# Mutating a nanobody against a DUF5666 domain-containing protein

The target, a DUF5666 domain-containing protein from a marine sediment metagenome: MGAIRKSVTKSITAENVFTDLIQVDKGDTGSISVSGTFVATVTLQRRLDGANWRDIESYTAQTEKDFEVGEGSEIRLGVKTGDYTSGTVEARLGI

The starting nanobody: DVQLVESGGGLVHPGGSLRLSCAASGRTSSINAMGWFRQAPGKDREFVAAINRDLGIKYYADSVQGRFTISRDNDKNSVYLQMNSLKPEDTAVYYCAALEKPGGYYDEELYDYWGRGTQVTVSS

Structure prediction before any mutation:
Amino acid sequence: MGAIRKSVTKSITAENVFTDLIQVDKGDTGSISVSGTFVATVTLQRRLDGANWRDIESYTAQTEKDFEVGEGSEIRLGVKTGDYTSGTVEARLGI
Amino acid sequence: DVQLVESGGGLVHPGGSLRLSCAASGRTSSINAMGWFRQAPGKDREFVAAINRDLGIKYYADSVQGRFTISRDNDKNSVYLQMNSLKPEDTAVYYCAALEKPGGYYDEELYDYWGRGTQVTVSS
């Protein structure tokens, strides 16, 4: 059981803003944190092909979740175009 | 399309445990999440638990939090519900369901595919 290998964070106050991507491998475990005071939809995205981001999960309130990776990919957490209204989202992904 | 087949239901005494399984077949690559709902006689069907396929993120109804554990095995296109500390109030038909789009795990109307259900009876 190793320490967190990598984490990415972002304070988000606008649409179309995401954490840096983090590469995950099958079997990796990690955590998602969405905190702060905000009105926004925060979306977890995955990219398999190095190009096309797909939506996995969305959160509209403060959220703490653990995850276990089913397939190697790149992931990021953020607010899509059209999904920001107000406040500050503190987004974090860690493995 | 997708077919879902539940198994593992049965009769158990209060405080006991059961493990439900649900296997998906067919066009399973379209599934984003799988979960469990239950319906007791004369009541509306209610959400129990769900798990996201790609990242294994788990969601639980308040009434089962801490007693039930959902898990998945993506290689077998299967999800499992470990039910511990069972109570008579858990008696219901348990349905497996699958969701193609992200979000809405608690909302039964958004689930695209449903199994036929497996009976769980918790009785003295």

Every structure and effect reported here came from computational prediction rather than measurement. Numbering is sequential along each chain, not by an antibody scheme.

The site lay mostly on the target's strands, where a hydrophobic patch (L44, I56, F67, V69) sat among charged residues. In the binder's CDR2, L55 rested on that patch, D54 formed a salt bridge with target R46, and I57 and Y59 lay against target E57 and K65. From CDR3, P102 touched target D55 and I56, and Y105 hydrogen-bonded to target E57. N32 in CDR1 bonded to the backbone of target I56, while framework R72 and D75 paired with target E68 and K26, respectively.

Each mutant was made from, and compared with, the baseline: the best design up to that point.

## L to Y at position 55, Y to L at position 59

With L to Y at position 55 and Y to L at position 59, predicted engagement faded sharply. The mutant could not be placed reliably on the target. A hydroxyl in the hydrophobic patch, or the loss of the hydroxyl that bonded to target E57, may have been responsible.

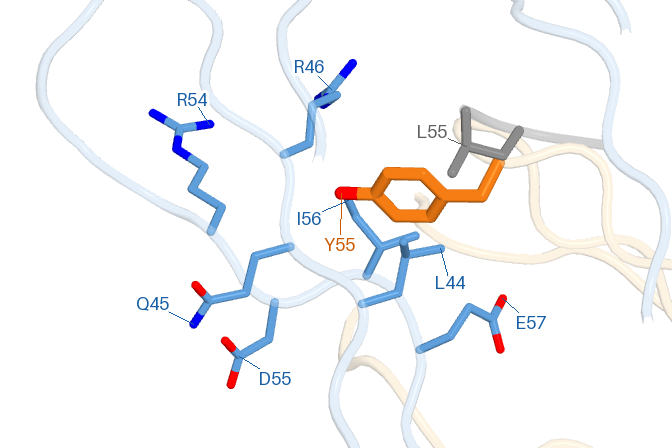
L to Y at position 55, overlaid on the earlier pose near target L44, R46 and I56, with the old side chain gray, the new one orange and target residues blue. Here and below, any dashes link polar atoms that lie close in one sampled model; the text follows the consensus of the predictions, so the two can differ.

## Y to W at position 59

The binder was modified by Y to W at position 59, and its predicted affinity held steady. Like tyrosine, tryptophan hydrogen-bonded to target E57 and lay against E57 and K65, suggesting that either aromatic donor could serve. The baseline kept tyrosine.

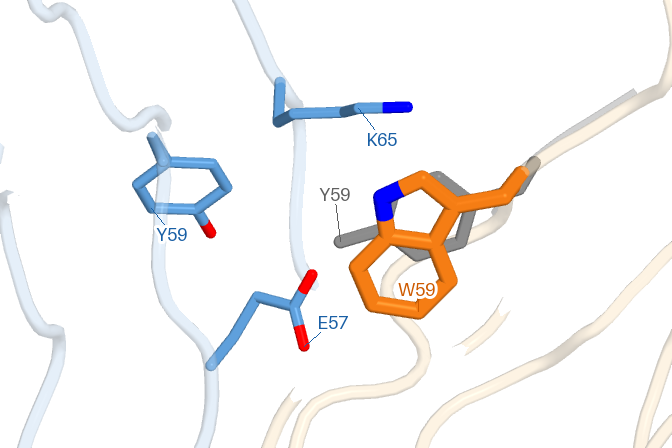
Y to W at binder position 59, beside target E57, Y59 and K65.

## Y to S at position 105

Y to S at position 105 pushed predicted binding upward. Serine gave up the ring's packing against target E57 but kept a hydrogen bond, and the backbone of binder G103 gained a bond to the same glutamate. The smaller side chain may have let CDR3 settle around the carboxylate. This mutant became the baseline.

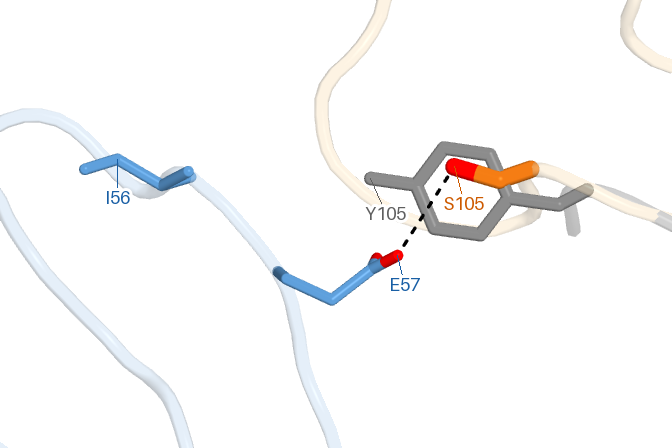
Y to S at position 105, beside target I56 and E57.

## G to N at position 56, Y to P at position 59

When G to N at position 56 and Y to P at position 59 were made, predicted binding dropped steeply, and no dependable pose emerged. Binder G56 had only grazed target D66 and E68. Proline removed the aromatic partner of target E57 and could have distorted CDR2, though the mutations were not separated.

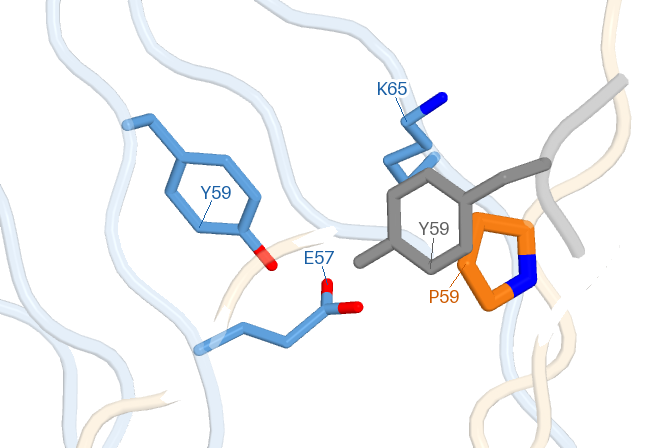
Y to P at binder position 59, near target E57, Y59 and K65.

## I to L at position 57, S to L at position 105

This mutant combined I to L at position 57 with S to L at position 105. The pair hurt predicted binding. Binder residue 57 kept touching target I32 but exchanged K65 for F67. Binder L105 leaned on target E57 without a hydrogen bond, and binder Y59 lost its own bond there, plausibly leaving the carboxylate short of polar partners.

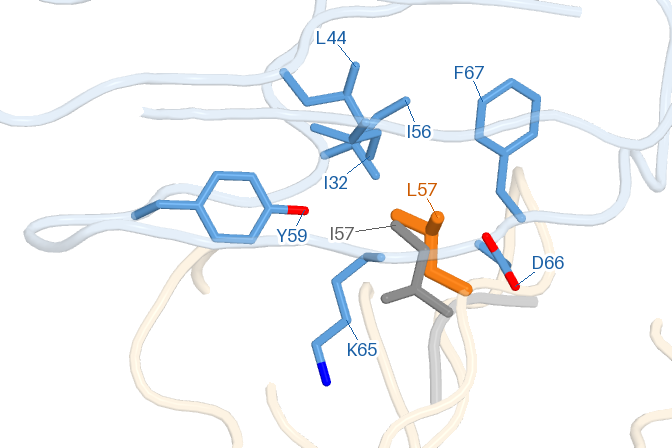
I to L at position 57, among target I32, K65 and F67.

## L to F at position 55, G to S at position 103

In predicted binding, L to F at position 55 with G to S at position 103 was neither a gain nor a loss. Phenylalanine stayed on the patch, leaving target L44 and reaching R46 and I75. Binder residues 103 and 105 lost their hydrogen bonds to target E57, while binder N52 gained one and G104 bonded to the backbone of target S58. These exchanges may have cancelled out, and neither mutation was kept.

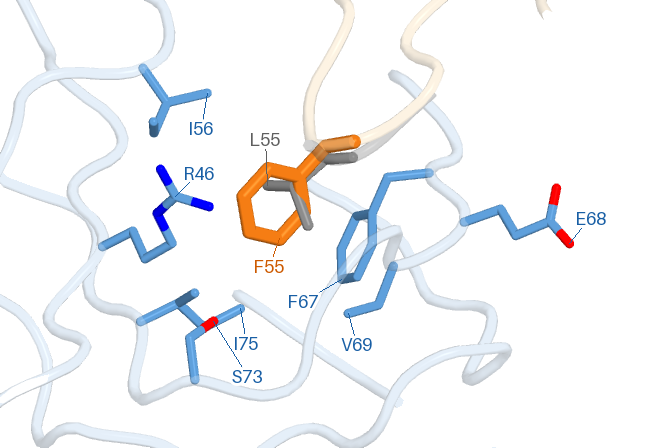
L to F at position 55, among target R46, F67, V69 and I75.

## L to G at position 99

With L to G at position 99, predicted engagement remained steady. Neither residue at this CDR3 position made lasting contact with the target. Binder L55 slipped off target I56, and binder G103 and S105 lost their bonds to target E57. The contacts did not explain why these losses were tolerated. The baseline stood.

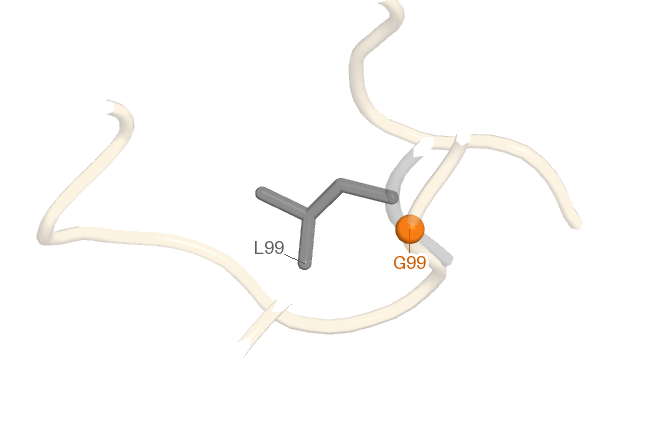
L to G at position 99, with no target residue near enough to draw.

## L to K at position 55, S to H at position 105

The binder received L to K at position 55 and S to H at position 105, and its predicted affinity fell greatly. No credible pose was found. Burying lysine's charge in the hydrophobic patch would probably be costly, although histidine near target E57 may have contributed.

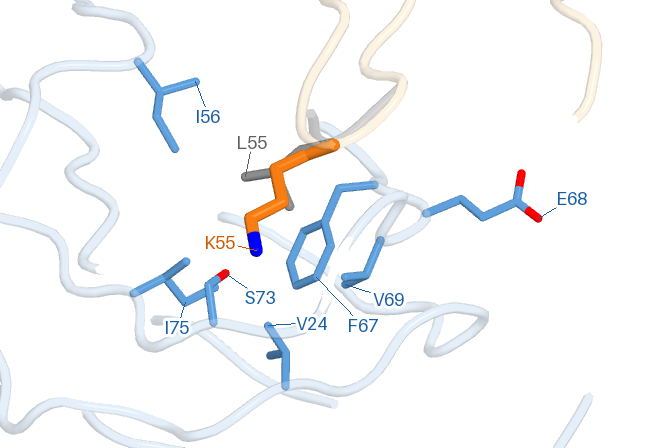
L to K at position 55, overlaid on the earlier pose near target F67, V69 and I75.

## D to S at position 54, Y to L at position 59

D to S at position 54 and Y to L at position 59 pushed predicted binding downward. Serine kept the backbone bond to target G70 but lost the salt bridge to R46. Leucine only brushed target K65, and binder residues 59, 103 and 105 all lost their bonds to target E57. Either polar loss could have mattered.

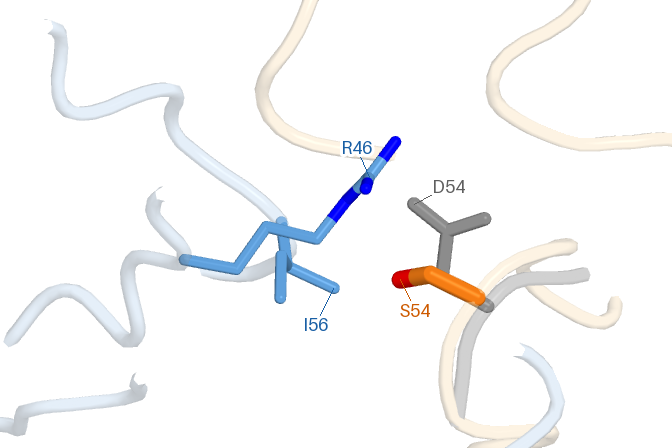
D to S at position 54, beside target R46 and I56.

## D to A at position 54, I to R at position 57

When D to A at position 54 and I to R at position 57 were made, predicted binding went far down. Alanine gave up the salt bridge to target R46. The new arginine paired with target E57 but approached the positive K65, which lost its contacts with binder K58 and Y59. Even with binder R53 now pairing with target E71, the new salt bridges apparently could not compensate.

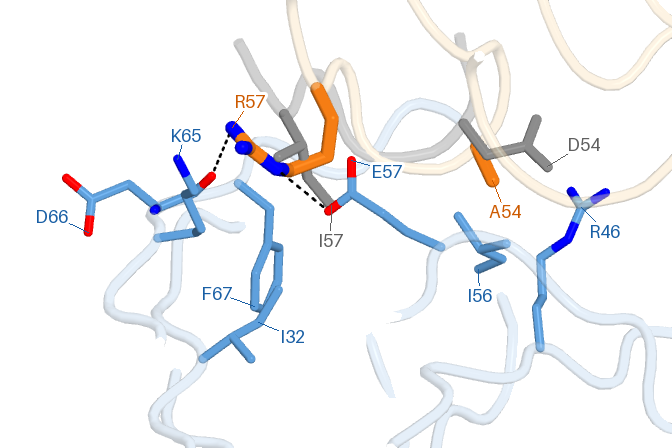
I to R at position 57 and D to A at position 54, near target R46, E57 and K65.

## G to T at position 56, S to N at position 105

Here G to T at position 56 accompanied S to N at position 105. Together they weakened predicted binding. Threonine met target E68, and asparagine kept a bond to target E57, but the pose shifted. Binder R72 lost its bond to the backbone of target E68, and binder P102 left target I56. Added bulk at either position may have displaced the binder.

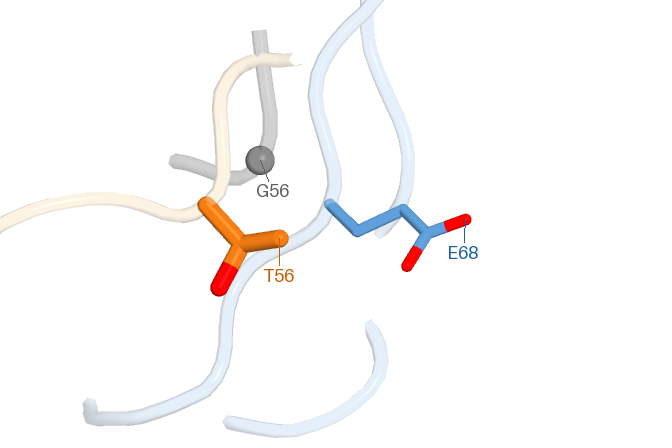
G to T at position 56, beside target E68.

## N to S at position 52

For predicted binding, N to S at position 52 was a step backward. This CDR2 asparagine had scarcely reached target I56, whereas serine hydrogen-bonded to target E57. Binder G103 and S105 lost their bonds to that glutamate, so the new bond may have replaced a more useful arrangement.

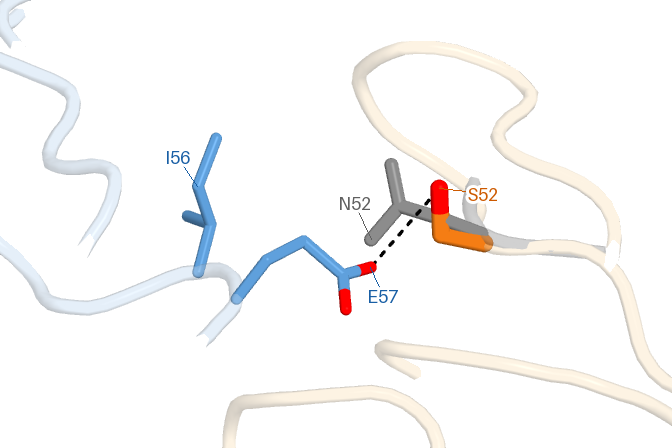
N to S at position 52, beside target I56 and E57.

## G to P at position 104, L to E at position 110

With G to P at position 104 and L to E at position 110, predicted engagement intensified, and both CDR3 mutations were carried forward. Before and after, residue 104 only skimmed target E57 and residue 110 made no stable contact. Binder I57 moved from target I32 to E57, while binder K58 and P102 lost contacts. These shifts offered no clear explanation, though proline may have stiffened the loop.

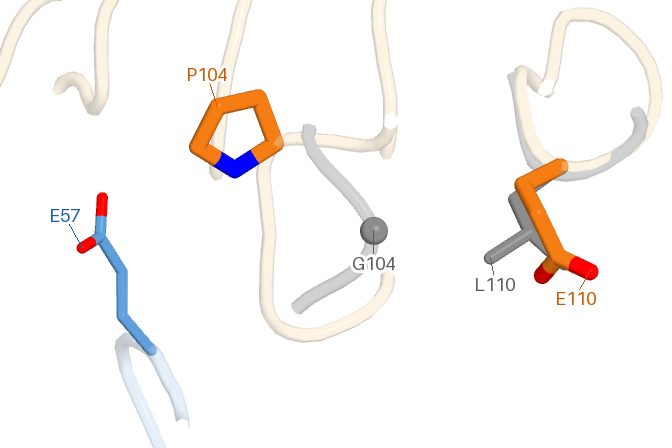
G to P at position 104 and L to E at position 110, with target E57 and the old binder overlaid on the new pose.

## D to I at position 54

The binder was altered by D to I at position 54, and its predicted affinity stayed level. Isoleucine lost the salt bridges to target R46 and R54, but lay against R46 and I56 and kept the backbone bond to G70. Nonpolar contact seemed able to replace charge pairing here. The baseline retained aspartate.

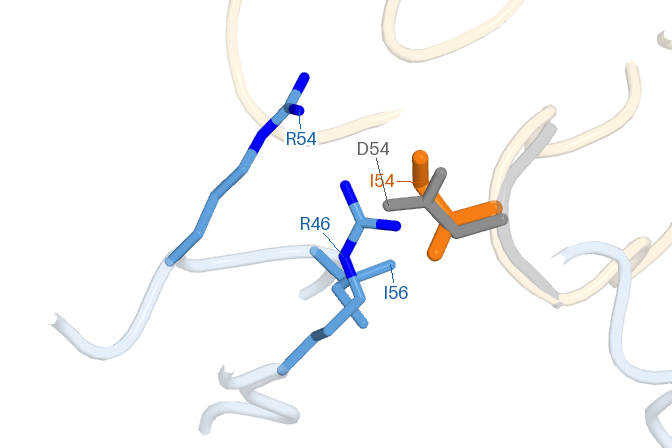
D to I at position 54, beside target R46, R54 and I56.

## L to G at position 99, with P104 and E110 present

On this baseline, L to G at position 99 pushed predicted binding upward and was adopted. The position still made no lasting contact, but binder G103 gained a backbone bond with target S58, while binder L55 left target I56. Since the same mutation had earlier been neutral, glycine's flexibility probably helped only within the altered CDR3.

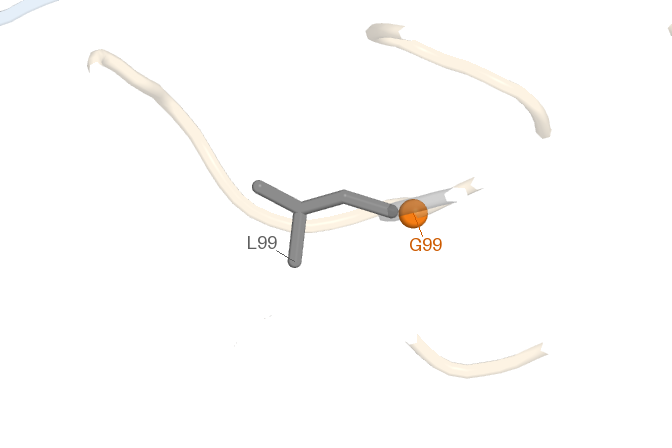
L to G at position 99, with no target residue close enough to show.

## G to A at position 103

When G to A at position 103 was made, predicted binding fell sharply. Alanine touched target E57 and kept the backbone bond with I56, but lost the one with S58. Binder N32 also lost its bond to target I56. An added methyl group was apparently enough to upset this loop's fit along the strand.

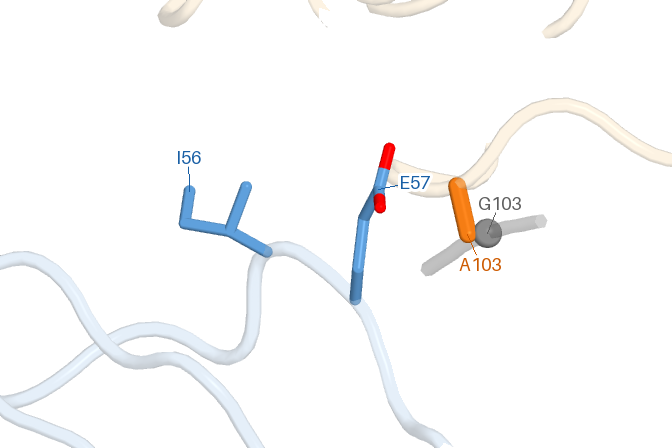
G to A at position 103, beside target I56 and E57.

## S to P at position 29, L to F at position 55

This mutant paired S to P at position 29 with L to F at position 55. It improved predicted binding and became the baseline. Phenylalanine traded target L44 for R46 and I56 while keeping F67, V69 and I75. In CDR1, proline hardly touched target R54, like serine before it, but the backbones of binder S30 and E100 gained bonds to that arginine. Fuller packing, a firmer CDR1 or both may have outweighed the approach of binder D54 to the like-charged target E71.

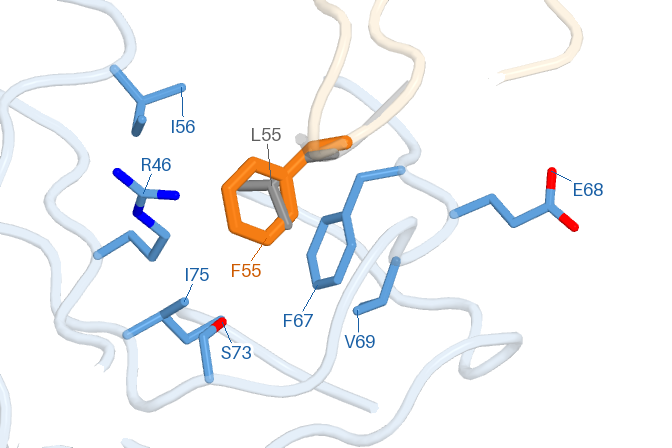
L to F at position 55, among target R46, I56, F67, V69 and I75.

## I to T at position 57, G to D at position 103

In predicted binding, I to T at position 57 with G to D at position 103 was a large step backward, leaving no trustworthy pose. Threonine offered less nonpolar surface to target K65 and F67. Aspartate may have disrupted the backbone pairing with target I56 and S58, or repelled E57.

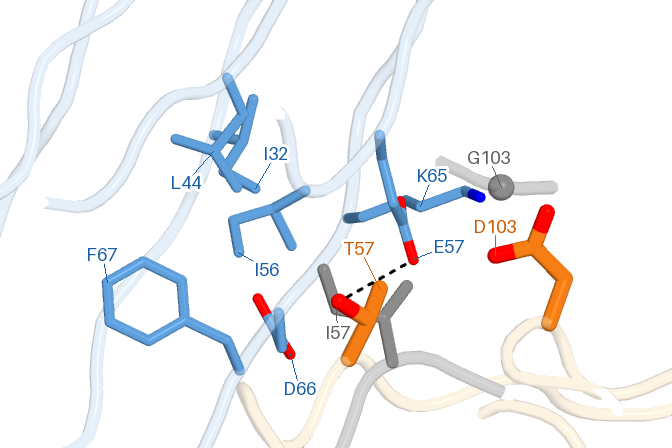
I to T at position 57 and G to D at position 103, near target I56, E57, K65 and F67.

## E to L at position 100, P to S at position 104

With E to L at position 100 and P to S at position 104, predicted engagement faded greatly. Residue 100 lost its backbone bond to target R54, and residue 104 lost the packing it had by then acquired against target E57. Binder S30 and N32 lost their bonds too, suggesting that a disturbance in CDR3 had spread to CDR1.

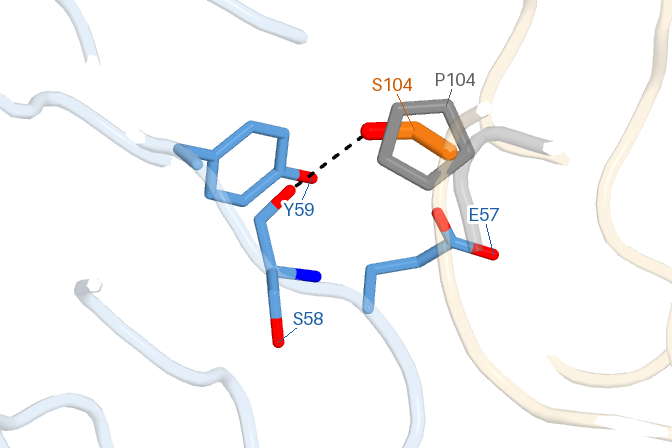
P to S at position 104, near target E57, S58 and Y59.

## The resulting design

The best design overall: DVQLVESGGGLVHPGGSLRLSCAASGRTPSINAMGWFRQAPGKDREFVAAINRDFGIKYYADSVQGRFTISRDNDKNSVYLQMNSLKPEDTAVYYCAAGEKPGPSYDEEEYDYWGRGTQVTVSS

It carried P29, F55, G99, P104, S105 and E110. Its interface was confidently modelled, and it was predicted to bind far better than the starting nanobody.

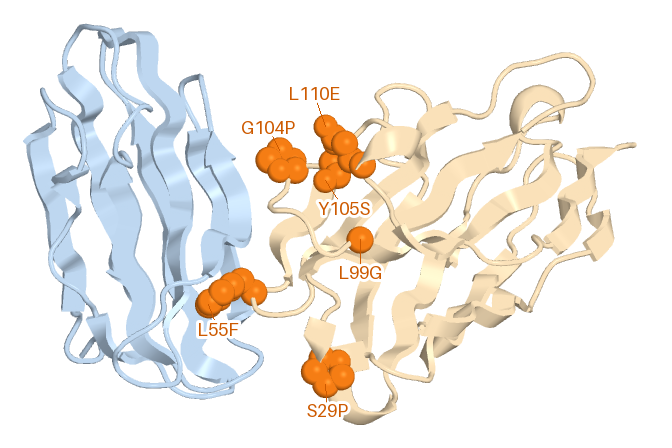
The final complex, with the target pale blue, the binder pale orange and side chains that differ from the start as orange spheres.

## What the target wanted from a binder

The predictions favored leucine or phenylalanine at binder position 55, seated on target F67 and V69, with the backbone of positions 54 and 55 bonded to target G70 and E68. Position 54 accepted either aspartate or isoleucine beside target R46. Isoleucine at 57 and an aromatic hydrogen-bond donor at 59 covered target E57 and K65. Binder N32, R72 and D75 supplied polar contacts but were never varied.

In CDR3, the predictions favored a loop whose backbone paired with target I56 and S58, with glycine at 103 and serine rather than tyrosine at 105. Glycine at 99 helped only once P104 and E110 were present. Those two arrived together, as did P29 and F55, so each pair shared its credit.

The clearest substitutions to avoid were alanine at 103 and serine at 52. Lysine or tyrosine at 55, larger residues at 56, replacements for I57, nonaromatic residues at 59 and the joint replacement of E100 and P104 were also disfavored, though tested only in double mutants. A new contact with target E57 did not by itself improve predicted binding, and it often came at the expense of bonds that held the loops against the target's strands.